The target, a Trm112 family protein from Rhodanobacteraceae: MDKRLLDILCCPVSKVPVRPLQRQELDALNKAIAAGQVQTVAGVAVQAALSEGLVTTDRKVIYRVEDGIPVMLPEEGIGTLQLTDFPAAA

The starting design, an 89-residue minibinder: MSRILKRREKLINELKRIIKEDPGNRPARRLLRFVELVFYQVEAGLMTPEKAKTFKELVKEFLEIPGLDPRVAKVVNEMVKILEELENQ

Predicted complex (target, then binder):
Amino acid sequence: MDKRLLDILCCPVSKVPVRPLQRQELDALNKAIAAGQVQTVAGVAVQAALSEGLVTTDRKVIYRVEDGIPVMLPEEGIGTLQLTDFPAAA
Amino acid sequence: MSRILKRREKLINELKRIIKEDPGNRPARRLLRFVELVFYQVEAGLMTPEKAKTFKELVKEFLEIPGLDPRVAKVVNEMVKILEELENQ
Repeated sequence: MDKRLLDILCCPVSKVPVRPLQRQELDALNKAIAAGQVQTVAGVAVQAALSEGLVTTDRKVIYRVEDGIPVMLPEEGIGTLQLTDFPAAA
Repeated sequence: MSRILKRREKLINELKRIIKEDPGNRPARRLLRFVELVFYQVEAGLMTPEKAKTFKELVKEFLEIPGLDPRVAKVVNEMVKILEELENQ
């Protein structure tokens, strides 16, 4: 994902900055997706593993990235409380 | 702001039409995501002139894609105009 784009983006709901998912975070998300345990904010089941995504710096919401551009629609966010193995904040 | 939101709808509908007719048109799909991203930043009150300048530079790069669909290029040029208006606010 282009760093110029990443550097200027904030969550449209909470207005906090976003950052790329780390490998451990992405692994936890994809594990939960494979287990059928993940819904978007709109309640739509997430069925496909993500190759990359963004998370708010407060670690509460994930947005998927498609073709190098994040899908930052409020209703398509993924709350991290659903994710059993999501790493704790440092 | 109402005028900008109506322009948002027109651009999104045109891109969706292009993608429906040509599902393999990756630049159209990427531009649709880019348009949605810009306008959600505007609607959330997160747009600044500096951010608008950066978005404008990024969207102009679509015009460098070899063989770009002219319908997609038209949408890029309209986004440039909108972002210039936002940059000057």

The site combined a helix carrying the target's R4, L5 and I8 with loops running through L9 to K15 and E66 to L73. Its middle was hydrophobic, with acidic E66 and D67 on one flank. The binder covered the middle with L37 from its second helix and F55 and L58 from its third, while its R26, R30 and R33 faced the acidic flank.

Binding was never measured, and all structures and outcomes here are computed predictions. Each mutant was built on the working design, the best sequence up to that point.

R26Y/R30K/L46W decreased predicted affinity. The binder's Y26 traded a salt bridge with the target's D67 for a backbone hydrogen bond, and K30 lost touch with that aspartate. The tryptophan, in a binder loop, added contacts with the target's C11 and P12, so the cost may have come from removing the arginines.

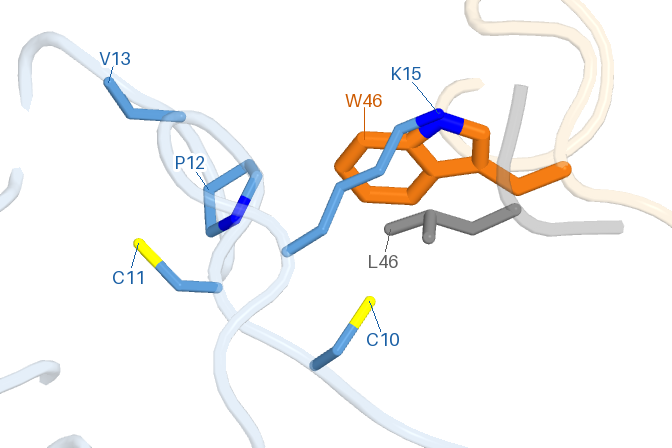
L46W beside the target's C10, C11, P12 and K15, with the old side chain gray, the new one orange and target residues blue. Here and below, any dashes link polar atoms that lie close in one sampled model; the description keeps to bonds found in a majority of the models.

With R26K/A44V/K51L, predicted affinity decreased sharply. Binder positions 26 and 44 lost steady contact with the target, while L51 still touched the target's I8 but no longer hydrogen-bonded to its backbone. Any of these losses could have contributed.

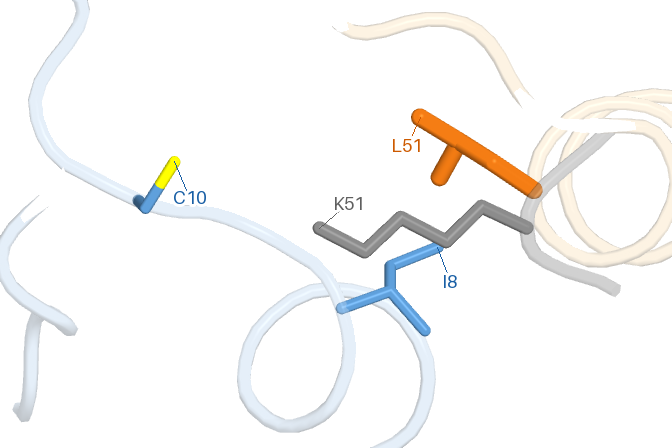
K51L near the target's I8 and C10.

R30Y/A44Q also brought a large decrease in predicted affinity. The tyrosine stayed against the target's D67 but gave up arginine's backbone hydrogen bond there and its contact with target I69. Alanine had sat against the target's P12 and bonded through its backbone to target K15. Glutamine did neither, perhaps for lack of room.

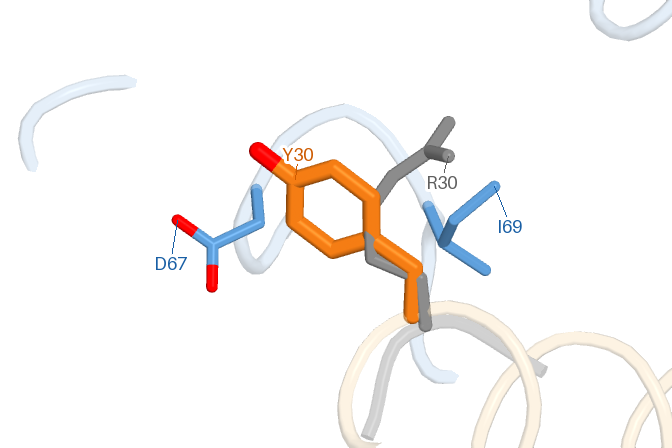
R30Y beside the target's D67 and I69.

I19V left predicted affinity essentially unchanged. Neither side chain, on the binder's first helix, made steady target contact, and the starting sequence remained the working design.

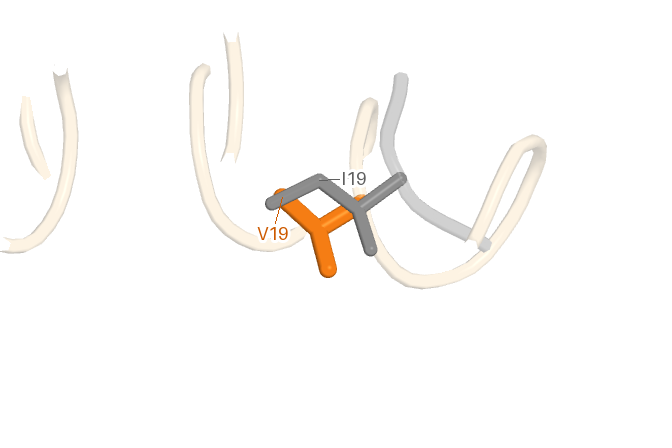
I19V, with no target residue close enough to show.

R7K/R33L/E36Q increased predicted affinity and became the working design. The binder's R33 had formed a salt bridge with the target's E66, but also lay near the target's positive R64. Leucine kept contact with target E66 and I69, plausibly without that repulsion. The binder's Q36 newly reached target L73, its R30 gained a salt bridge with target D67, and position 7 stayed off the interface. No single mutation can be given the credit.

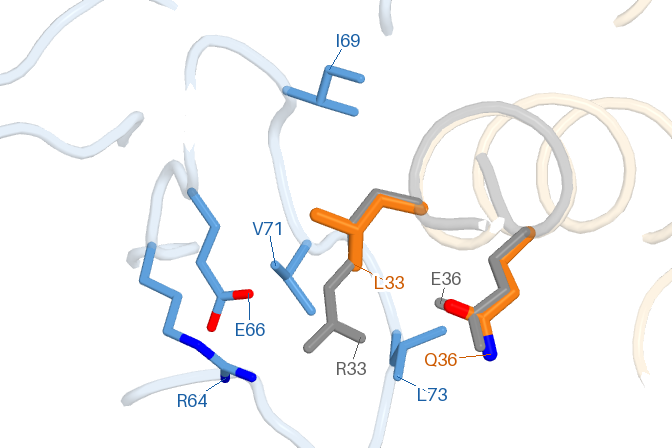
R33L and E36Q with the target's R64, E66, I69, V71 and L73.

Predicted affinity decreased steeply for R26A/L37R/F55I. The binder could not be placed reliably, leaving no new contacts to interpret. Its L37 had nestled among the target's L5, L9, P70 and M72, where a charge would probably be costly, though the other mutations may also have mattered.

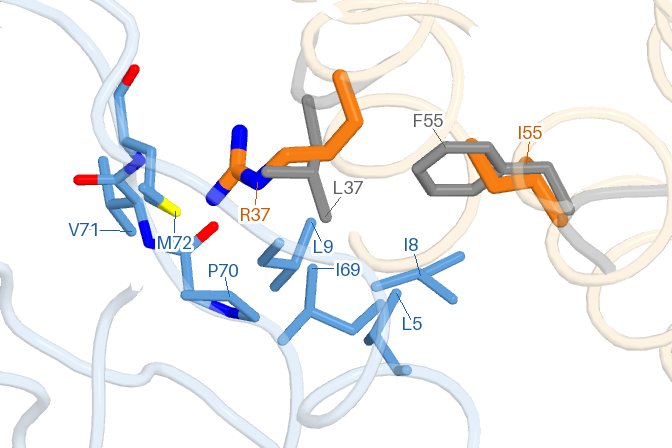
L37R and F55I laid onto the earlier design's pose, near the target's L5, I8, L9, P70 and M72.

L46V/F55I produced a large decrease in predicted affinity. Valine retained leucine's contacts with the target's C10 and K15. The binder's F55, however, had spanned the target's L5, I8 and L9, and isoleucine reached only I8. Poorer coverage of that hydrophobic patch is a likely explanation.

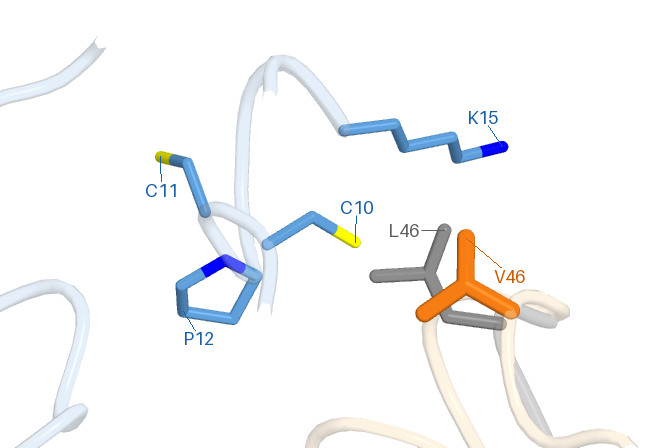
L46V beside the target's C10, C11, P12 and K15.

For L33V/L46I/L58R, predicted affinity again decreased greatly. Valine exchanged contact with the target's E66 for V71, and isoleucine kept the same partners as before. The binder's R58 made a salt bridge with target D2 but left target R4 and L5, suggesting that the charge pair was a poor substitute for leucine's packing.

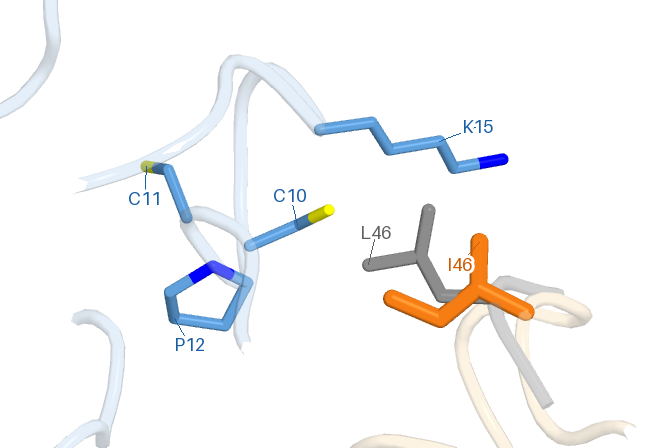
L46I alongside the target's C10, C11, P12 and K15.

A44E/L58V decreased predicted affinity by a wide margin. The glutamate only grazed the target's K15, despite their opposite charges, and alanine's hydrogen bond and contact with target P12 were gone. The shorter valine held on to the target's L5 but lost R4.

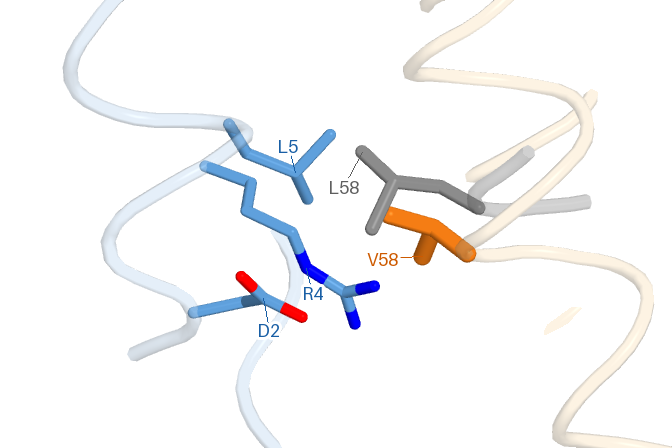
L58V near the target's D2, R4 and L5.

L37Y alone caused a large decrease in predicted affinity. Tyrosine kept the target's L9 and M72 but lost L5 and P70. It hydrogen-bonded to the backbone of target C10, while the binder's Q41 lost its own bond there. The ring was probably too bulky to fit without disturbing its neighbors.

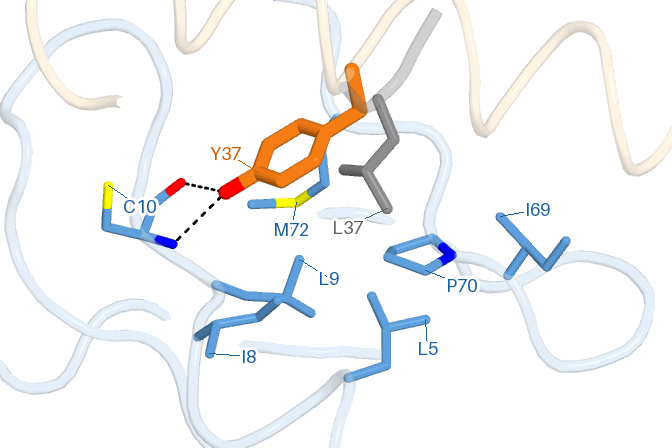
L37Y among the target's L5, L9, C10, P70 and M72.

Predicted affinity decreased strongly with R30L. Leucine touched the target's E66, D67 and I69, but could supply neither the salt bridge nor the backbone hydrogen bond that arginine made with D67. This acidic loop seems to reward arginine's combination of reach, charge and hydrogen bonding.

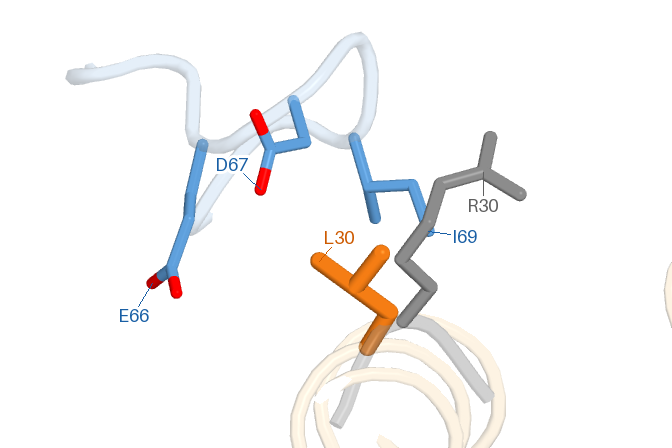
R30L facing the target's E66, D67 and I69.

L33R/L37M/L46Y led to a steep decrease in predicted affinity. The restored arginine again paired with the target's E66 and approached its R64, while methionine kept leucine's partners. Tyrosine reached the target's P12 and the backbone of V13, but the binder's A44 lost its hold on target P12 and K15. Both repulsion and crowding are possible causes.

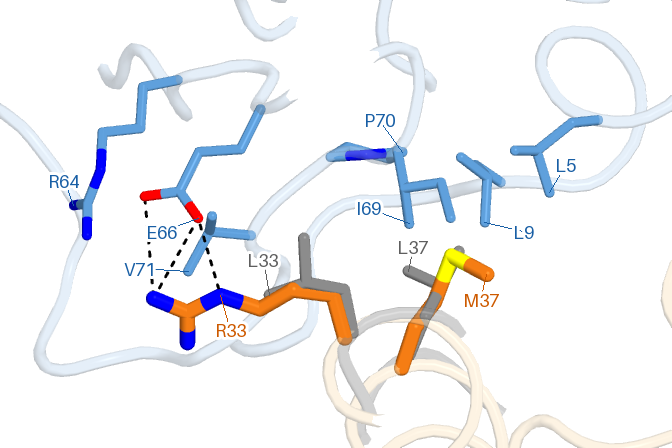
L37M and L33R with the target's L5, L9, R64, E66 and P70.

L46E decreased predicted affinity. Glutamate touched the target's C10 and K15 just as leucine had, so the contacts do not explain the result.

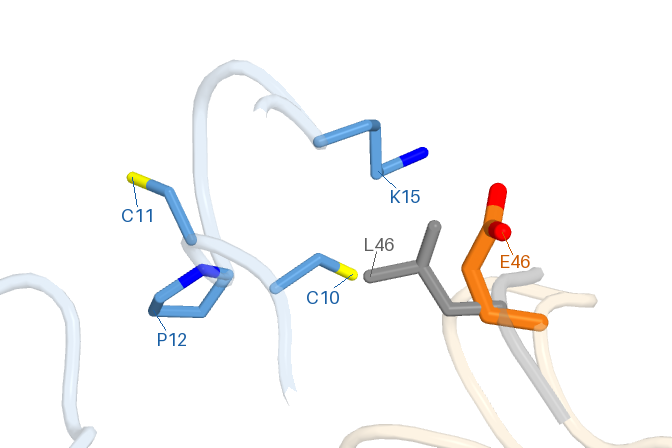
L46E next to the target's C10, C11, P12 and K15.

With L37I, predicted affinity increased, and the mutation joined the working design. Isoleucine kept the target's L9, P70 and M72 while releasing L5. Nearby, the binder's Y40 took over contact with target P12 from A44, and its Q41 moved a hydrogen bond from the backbone of target C10 to that of I8. Branching closer to the backbone may have let the helix settle more comfortably.

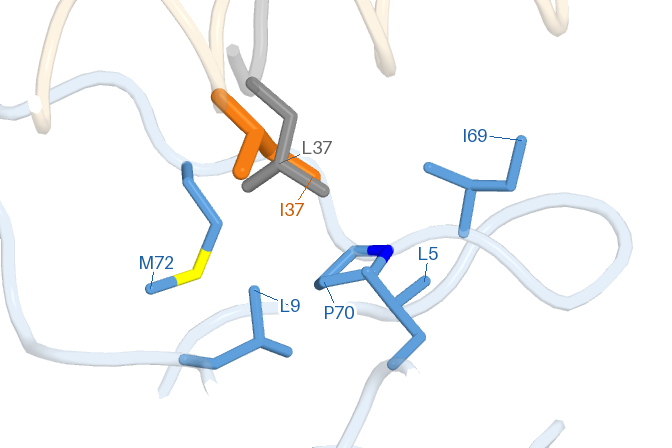
L37I among the target's L5, L9, I69, P70 and M72.

L46M made no appreciable difference to predicted affinity and was not kept. In the working design, the binder's L46 now touched only the target's K15. Methionine added target C10, to no evident benefit.

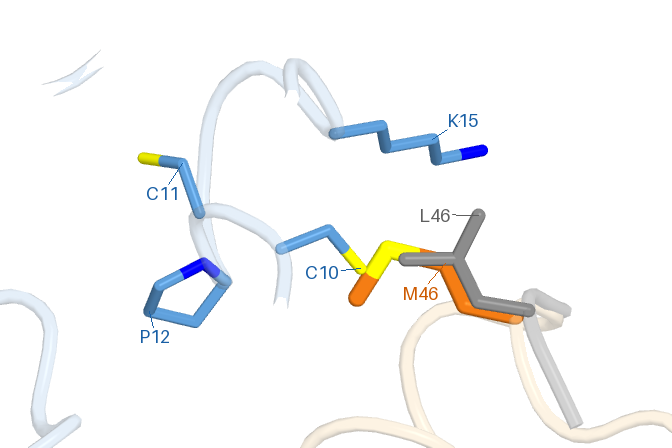
L46M near the target's C10, C11, P12 and K15.

Predicted affinity also held steady with L46Q, so leucine stayed. Glutamine likewise reached the target's C10 as well as K15. A neutral polar group was tolerated here, hinting that glutamate's earlier problem was its charge, although the working design had changed in between.

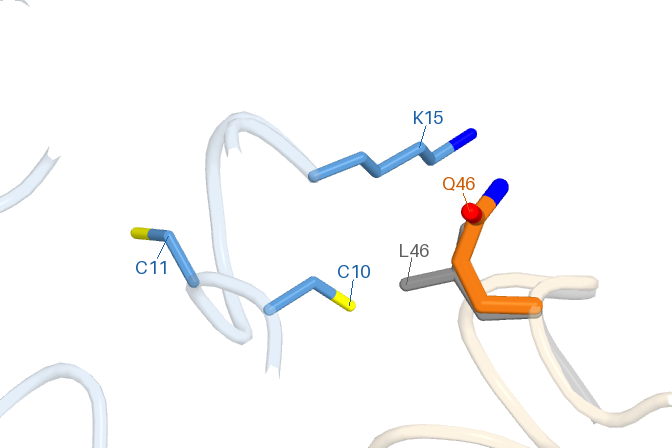
L46Q beside the target's C10, C11 and K15.

R8L/F62W increased predicted affinity, and both mutations entered the working design. On the binder's third helix, F62 had only brushed the target's I69, whereas the larger tryptophan rested against it. The binder's Q41 returned to target C10 and its A44 to target P12, while its I37 lost target L9 and M72. The added aromatic packing is an appealing explanation, since binder position 8 made no steady contact before or after, but the mutations were not tested separately.

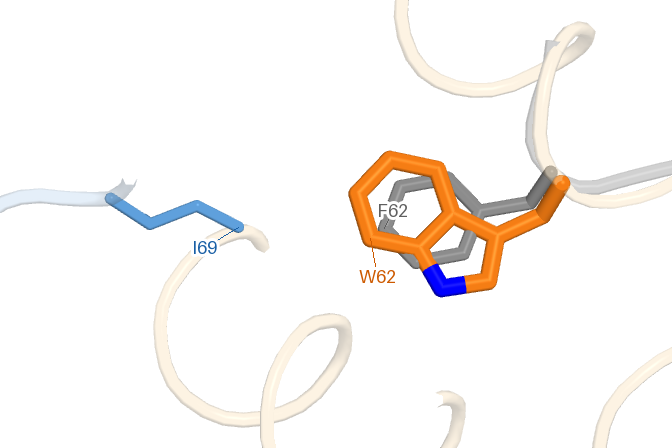
F62W beside the target's I69.

L11A/I37A left predicted affinity about level and was not adopted. Binder position 11 stayed off the interface. At position 37, alanine touched the target's M72 where isoleucine had touched P70, and the binder's Q41 gained contact with target L9, possibly offsetting the lost bulk.

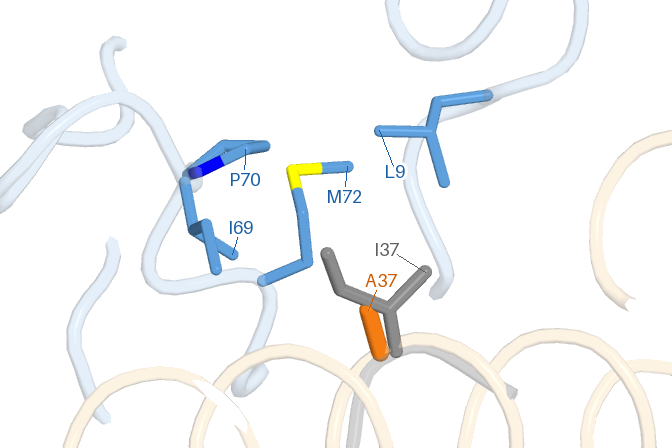
I37A among the target's L9, I69, P70 and M72.

The best design overall carried R7K/R8L/R33L/E36Q/L37I/F62W, with a large increase in predicted affinity over the start and a confidently modelled interface.

Its sequence: MSRILKKLEKLINELKRIIKEDPGNRPARRLLLFVQIVFYQVEAGLMTPEKAKTFKELVKEWLEIPGLDPRVAKVVNEMVKILEELENQ

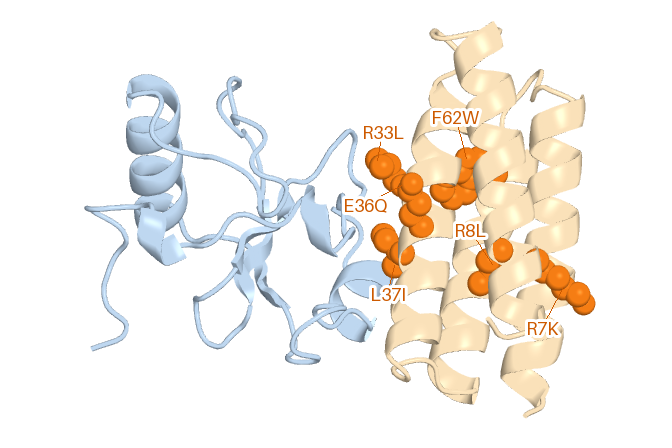
The final complex, with the target pale blue, the binder pale orange and side chains that differ from the start shown as orange spheres.

Against this target, the predictions favor a hydrophobic center with polar anchors around it. On the binder, that means aromatic F55 and aliphatic L58 over the target's L5, I8 and L9 patch, Y40 against target P12, L73 and P74, and W62 against target I69. Binder position 37 favors a compact nonpolar residue: isoleucine beat leucine, alanine was tolerated in a double mutant, and tyrosine was costly.

At the acidic flank, the predictions favor arginine at binder position 30, and probably 26, to engage the target's D67. Neutral L33 and Q36 suit the binder too, though they arrived together. Its Q41 and K51 supply hydrogen bonds to the target's backbone, and position 46 accepts leucine, methionine or glutamine more readily than glutamate. On the evidence of combined mutations only, the binder should avoid enlarging A44, shrinking F55, replacing L58 or placing a charge at position 37.